Engineer: Which surface of the target does this binder cover? The target is a transcriptional repressor from Fundicoccus: MTKHHLHSHEHLLEEVIQDLKEKNIRITPQRKAILHYMIESHQHPTVEEIYHDLLPEQAGISLATVYNNLKVFVNEGLIKELKISGTTSRYDFIAHAHHHVVCENCGRIADFDFPTLDQIERSASEQTGYVIYHSNLEVHGLCPECQKTLH

The starting design is a 94-residue minibinder: GSRVLRYLEFLYDFFRDRDPFLARIALRLVRAYRRAQAAGDESRFYAYVASPESVRILLEFFRRIRRTYPENEEVLLYAHLLRMRFARAWAAAQ

Modelled complex:
Amino acid sequence: MTKHHLHSHEHLLEEVIQDLKEKNIRITPQRKAILHYMIESHQHPTVEEIYHDLLPEQAGISLATVYNNLKVFVNEGLIKELKISGTTSRYDFIAHAHHHVVCENCGRIADFDFPTLDQIERSASEQTGYVIYHSNLEVHGLCPECQKTLH
Amino acid sequence: GSRVLRYLEFLYDFFRDRDPFLARIALRLVRAYRRAQAAGDESRFYAYVASPESVRILLEFFRRIRRTYPENEEVLLYAHLLRMRFARAWAAAQ
């Protein structure tokens, strides 16, 4: 995590809140806390991780509340759900515009960037006739930690 | 509503000294939105963005933003919030 993003994170949170209010989505303290957590986190947390991290600061928060709010944010396009290797879903804020490398052995996810997927999108459109709105790259492999334990 | 103009003006201000292509498109959008406001009919803005020529140009606009500014979370958020509204208009236009 980089400290220089803390100022923009409060600004981003306010913009997201105002966007949701314009859509007539109620902003509760717990919903705001979950949004703030997701904007700041680059760790691709699970529902359980979010719940445990918020519990000390958000009295009465439940696992169900976290899950239900994440579903709202996914439906509104603000958070994306990462379903990898049949494991528990992980979540990421939409403006964390990274591609993902997944360790097939342990499930760890690392972020990476690539300048453009234009050729992939163009090829997909030419082959299928689909209009491509956006794409995301997911690469599978073996993380450095798991490499050390293989023989 | 007024959130759309806020997102458009932010993007125009960001691009005006950085990317002439993106700046020109953002400015066209600001102007189109303000014309719709002056007419008291925001549906005119969404009809403009849903025209076939606009869809093609705006898909490239959003793609170029993601390509050029992948580390700028603020720009990416505003572009995404705007794109979601346009996608809704595109779907309604069939």

Analyst: Every structure here, and every gain, loss or unchanged result, is computed rather than measured. The binder's first and fifth helices cover an acidic stretch of target helix carrying Glu15, Asp19 and Glu22. The fifth also lies over a hydrophobic patch formed by target Leu12, Val16 and Phe93, while the fourth reaches target Asp118, Glu121 and Tyr133.

Engineer: Briefly, what do the binder mutations R3Q, R66Q, E74N and M84E do to binding?

Analyst: They are predicted to impair it severely. In the parent, Arg3 forms a salt bridge with target Glu15, Glu74 hydrogen-bonds to target His11, Met84 rests on target Glu76 and Gly77, and Arg66 is peripheral. The variant has no reliable pose, but shedding positive charge against an acidic surface may contribute.

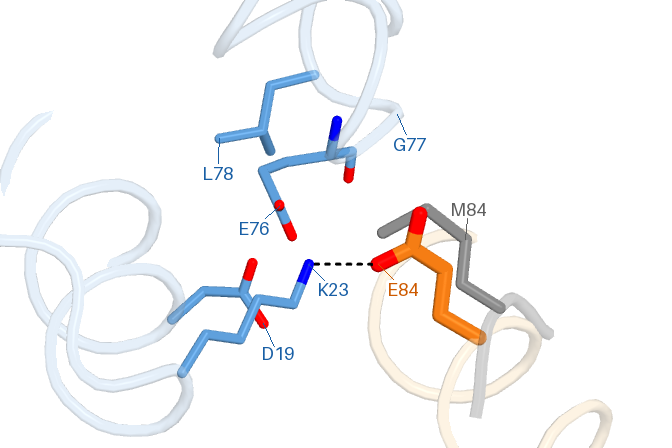
M84E is shown with the old side chain gray, the new one orange, and target residues including Asp19, Lys23 and Glu76 blue. Here and below, any dashes link polar atoms that lie close in one sampled model; the text follows the consensus of the predictions, so the two can differ.

Engineer: Is R3E with L77M harmful or helpful to the complex?

Analyst: Very harmful, by prediction. The parent's Leu77 sits in the hydrophobic patch, and R3E puts an acid where arginine meets target Glu15 and Glu22. Repulsion and poorer packing are both plausible, though no dependable complex emerges to show either.

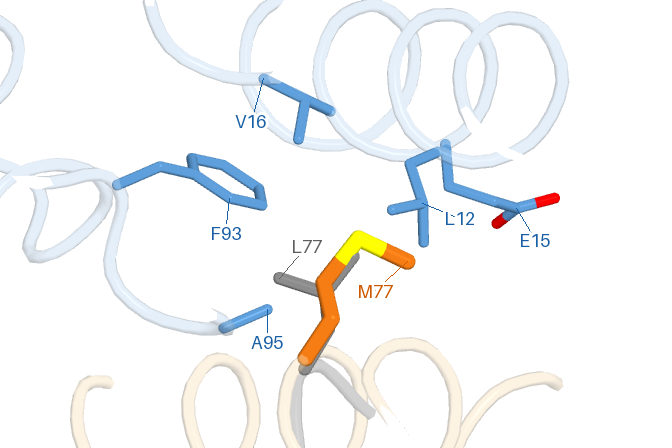
L77M is shown with target Leu12, Val16 and Phe93.

Engineer: Will the target be bound less tightly after E74A and R83E?

Analyst: No, about equally tightly in the model, so the parent stays. Ala74 trades contact with target His11 and Leu12 for target His7, and Glu83 leaves target His134. Binder Tyr7 also loses its hydrogen bond to target Asp19, while binder Leu76 picks up target Ala95. The lost contacts seem dispensable or compensated.

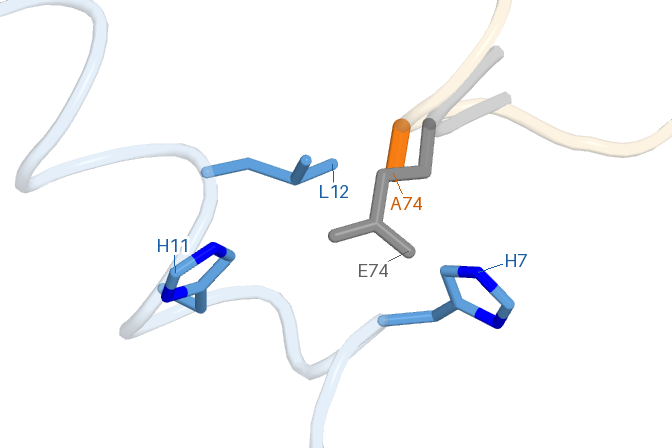
E74A is shown with target His7, His11 and Leu12.

Engineer: Can you tell me whether combining R3F, R67P, E74F and R85I improves or worsens binding?

Analyst: It greatly worsens predicted binding, leaving the binder's placement uncertain. In the parent, Arg3 pairs with target Glu15, Arg67 with target Asp118, and Arg85 with target Asp19 and Glu22. None of the replacements can form salt bridges, and proline may also distort the fourth helix.

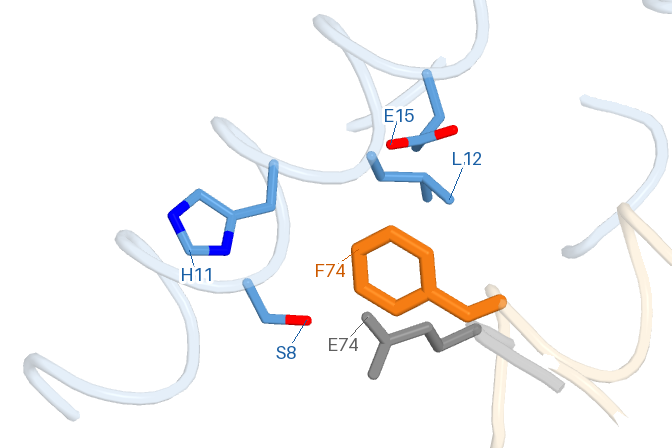
E74F is shown with target His11, Leu12 and Glu15.

Engineer: Does the set R3H, Y78K, R83D and M84E reduce affinity?

Analyst: Yes, computed affinity falls sharply. His3 hydrogen-bonds to target Gln18 and Glu22 but lacks arginine's bridge to target Glu15. Lys78 loses tyrosine's hydrogen bonds to target His11 and Glu15, and Asp83 holds no lasting contact. Glu84 pairs with target Lys23 but sits near the like charge of target Asp19. A loosened hold around Glu15 is one likely cause.

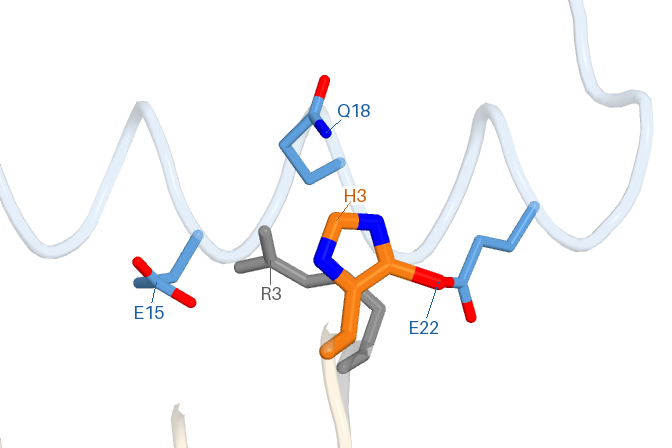
R3H is shown with target Glu15, Gln18 and Glu22.

Engineer: What happens to binding if we go with R3H, E73D, Y78N and L81E?

Analyst: It is expected to get much weaker, and the new contacts cannot be read reliably. In the parent, Glu73 hydrogen-bonds to target His42 and Leu81 lies against target Asp19. Shorter side chains at 3, 73 and 78 may miss their partners, and Glu81 would face another acid.

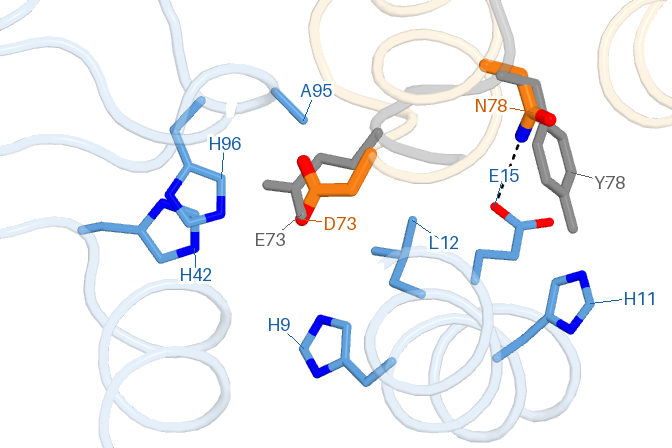
E73D and Y78N are shown with target His11, Glu15 and His42.

Engineer: In brief, how do Y7H and L81E affect binding?

Analyst: They impair it heavily in the model. His7 hydrogen-bonds to target Glu15, where tyrosine reaches target Asp19. Glu81 lies close to both acids, and binder Arg85 loses its bridge to Asp19. That suggests repulsion at position 81, although neither mutation is isolated.

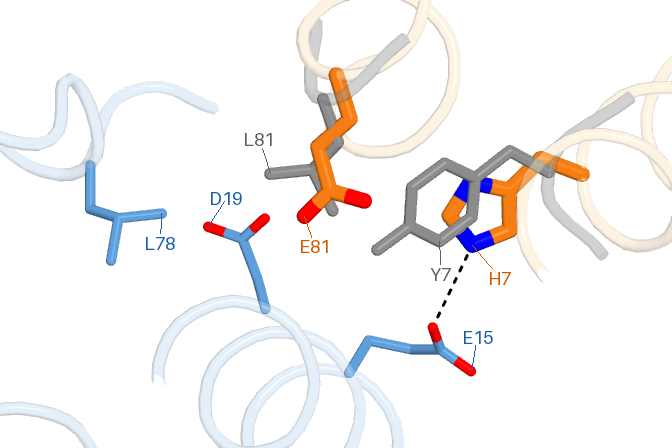
L81E and Y7H are shown with target Glu15, Asp19 and Leu78.

Engineer: Are E74Y and R83Y helpful or harmful?

Analyst: Neither; the prediction is roughly neutral, and the parent is kept. Tyr74 still lies against target His11 and Leu12, with hydrogen bonding shifted from His11 to the target backbone at Ser8 and Leu12. Tyr83 gives up target His134. Both binder positions again look tolerant.

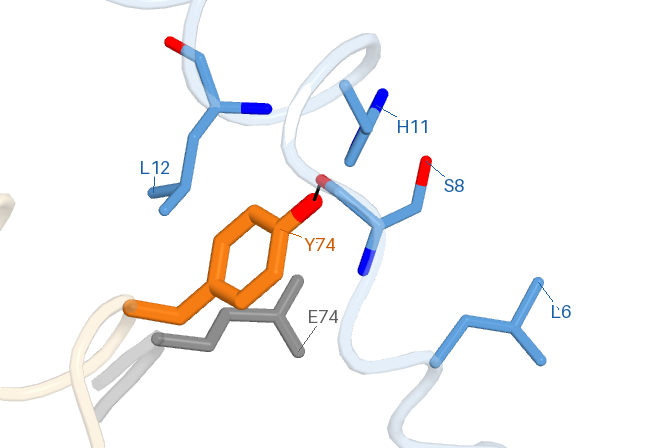
E74Y is shown with target Ser8, His11 and Leu12.

Engineer: Will the target be held less tightly after R6H and M84L?

Analyst: No, it is predicted to be held more tightly, and this variant becomes the parent. His6 replaces a salt bridge to target Glu15 with a hydrogen bond. Leu84 keeps methionine's contact with target Gly77 but not with target Glu76. The contacts don't explain the gain, and neither mutation can take sole credit.

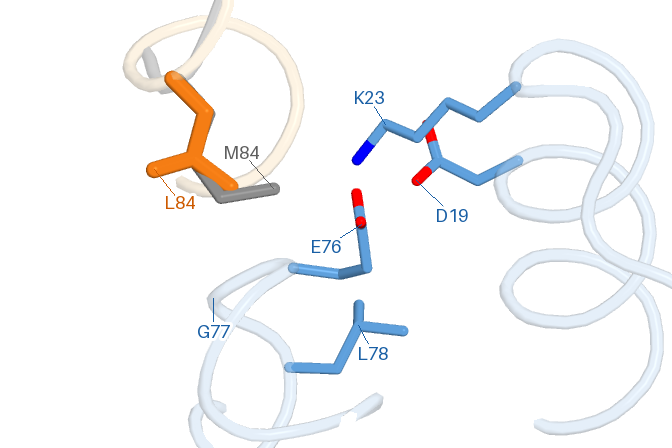
M84L is shown with target Glu76, Gly77 and Leu78.

Engineer: Can you say whether R3H, R67K, R83N and L84S improve or worsen binding?

Analyst: They worsen modelled binding greatly. Lys67 preserves the bridge to target Asp118 but leaves target Thr116, and His3 again lacks the bridge to target Glu15. Asn83 and Ser84 let go of target His134 and Gly77, respectively. These losses may add up.

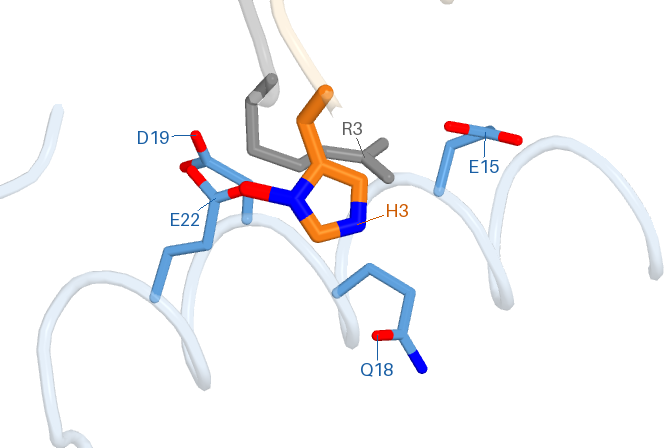
R3H is shown with target Glu15, Gln18, Asp19 and Glu22.

Engineer: Do V30I, E73R, L82F and L84R reduce the binder's affinity?

Analyst: Yes, they reduce predicted affinity. Arg73 exchanges the hydrogen bond to target His42 for bonds to target His96 and the backbone of target Ile39. Arg84 bridges to target Asp19 and Glu76, but leaves target Gly77 and approaches the positive target Lys23. Binder positions 30 and 82 stay off the interface, so any effect there is probably through the fold. New salt bridges evidently guarantee nothing.

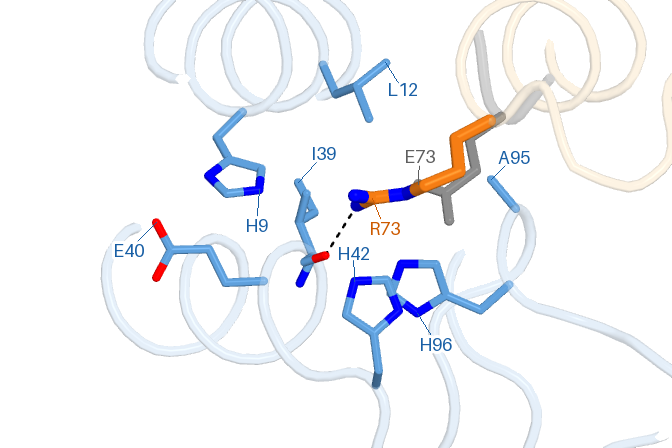
E73R is shown with target Ile39, His42 and His96.

Engineer: What happens if we take R3M, H6K, E73H and R83H?

Analyst: Computed binding gets far weaker. Lys6 forms a salt bridge with target Glu15, but Met3 cannot, and binder Tyr78 loses its hydrogen bond there. His73 stays against target Ala95 and His96 without bonding to target His42, and His83 only grazes target Tyr133. Packing at 3 and 73 may be a poor substitute for polar contacts.

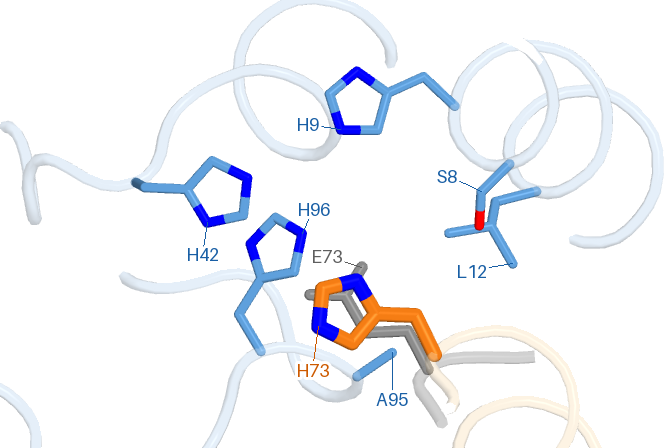
E73H is shown with target His42, Ala95 and His96.

Engineer: Briefly, what do S2E, H6R, E73R and H80F mean for binding?

Analyst: A large predicted loss, with no trustworthy pose. The parent's His80 hydrogen-bonds to the backbone of target Gly77, which phenylalanine's side chain cannot do. Glu2 would add an acid near target Glu22, Arg73 reverses the charge facing target His42, and Arg6 restores the starting residue. Their effects cannot be separated.

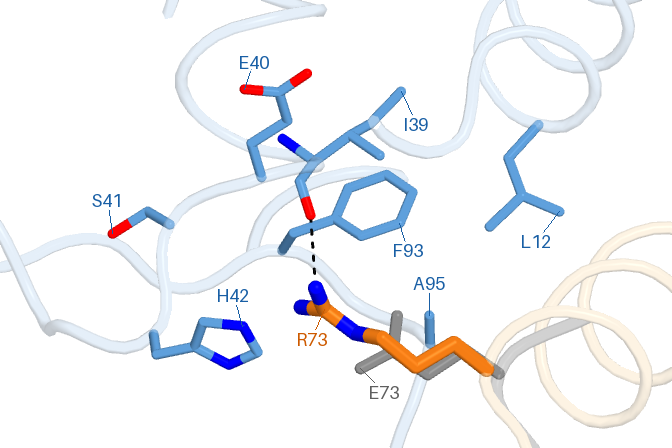
E73R is shown with target Ile39, Glu40 and His42.

Engineer: Is the combination of S2V, L76W, L77I and W90F harmful or helpful?

Analyst: Strongly harmful, as modelled. Ile77 keeps target Phe93 but loses target Leu12 and Val16. Phe90 merely brushes target Tyr133, which tryptophan rests against. Trp76 hardly reaches the target, and Val2 makes a backbone hydrogen bond to target Glu22. Hydrophobic shape probably matters, even between leucine and its isomer.

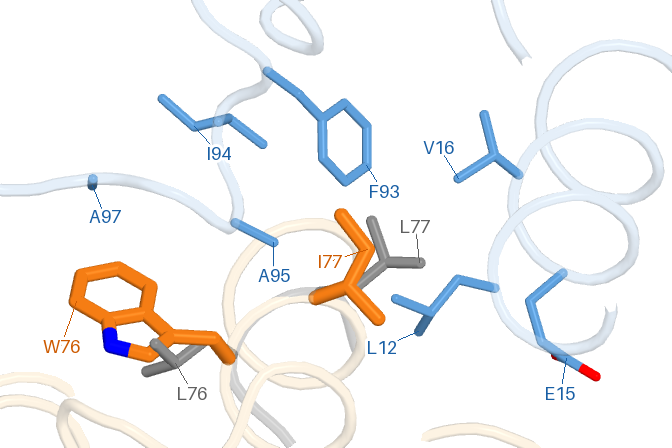
L77I and L76W are shown with target Leu12, Val16, Phe93 and Ala97.

Engineer: Will binding be less tight after R31E, I65V, E71G and A87E?

Analyst: No, tighter by prediction, so this variant becomes the parent. Gly71 removes an acid near target Asp113, plausibly easing repulsion. Binder positions 31 and 65 have no stable target contact before or after, and Glu87 just skims target His134, but any of them could contribute.

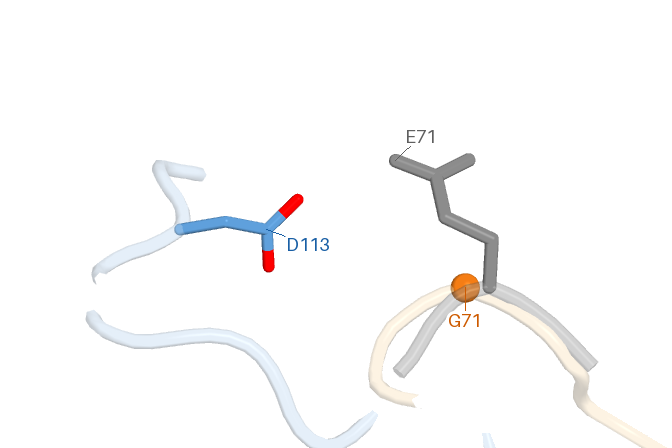
E71G is shown with target Asp113.

Engineer: Can you tell me whether R63P, E73I, E74A and L77K improve or worsen binding?

Analyst: They worsen expected binding drastically, and no convincing pose results. The parent's Arg63 bridges to target Glu121 and hydrogen-bonds to the backbone of target Ile132. Proline would forfeit those and may kink the helix, Ile73 cannot bond to target His42, and Lys77 would push a charge into the hydrophobic patch. E74A is less suspect, having appeared in a neutral variant.

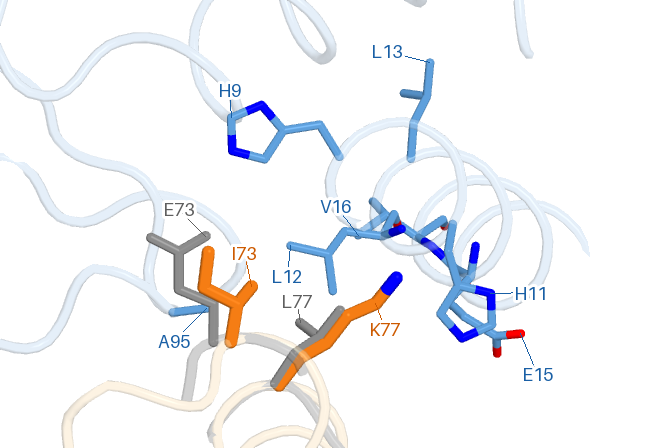
E73I and L77K, laid onto the parent's pose, are shown with target Leu12, Val16 and Ala95.

Engineer: Which design comes out best overall?

Analyst: The one carrying R6H, R31E, I65V, E71G, M84L and A87E, which has a confidently modelled interface and better predicted binding than the start: GSRVLHYLEFLYDFFRDRDPFLARIALRLVEAYRRAQAAGDESRFYAYVASPESVRILLEFFRRVRRTYPGNEEVLLYAHLLRLRFERAWAAAQ

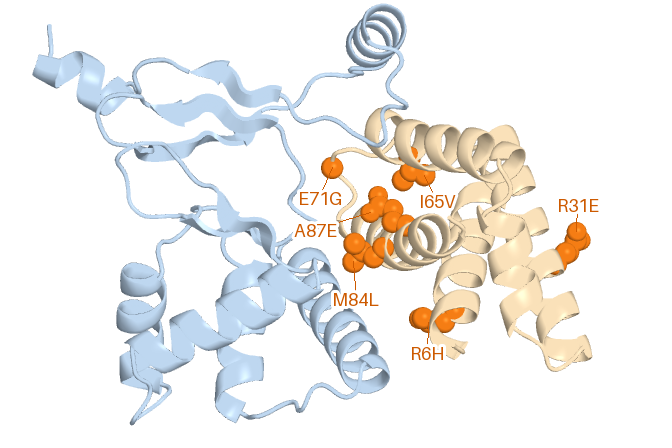
The final complex shows the target in pale blue and the binder in pale orange, with side chains that differ from the start as orange spheres.

Engineer: So what does this target want from a binder?

Analyst: The mutations all come in groups, so these preferences are inferences. Against target Glu15, Asp19 and Glu22, the predictions favor positive charge and hydrogen-bond donors: binder Arg3 and Arg85, with His6, Tyr7 and Tyr78. Every variant replacing Arg3 fares far worse. Binder Arg63 and Arg67 similarly meet target Glu121 and Asp118.

Along the binder's fifth helix, they favor leucine at 77 for the hydrophobic patch, uncharged leucines at 81 and 84, Glu73 for target His42, and His80 for the target backbone. Binder positions 74 and 83 appear to accept quite different side chains, and glycine at 71 belongs to a favored combination.

They disfavor acids at binder positions 3, 81 and 84, a changed shape or a charge at 77, and proline in the fourth helix.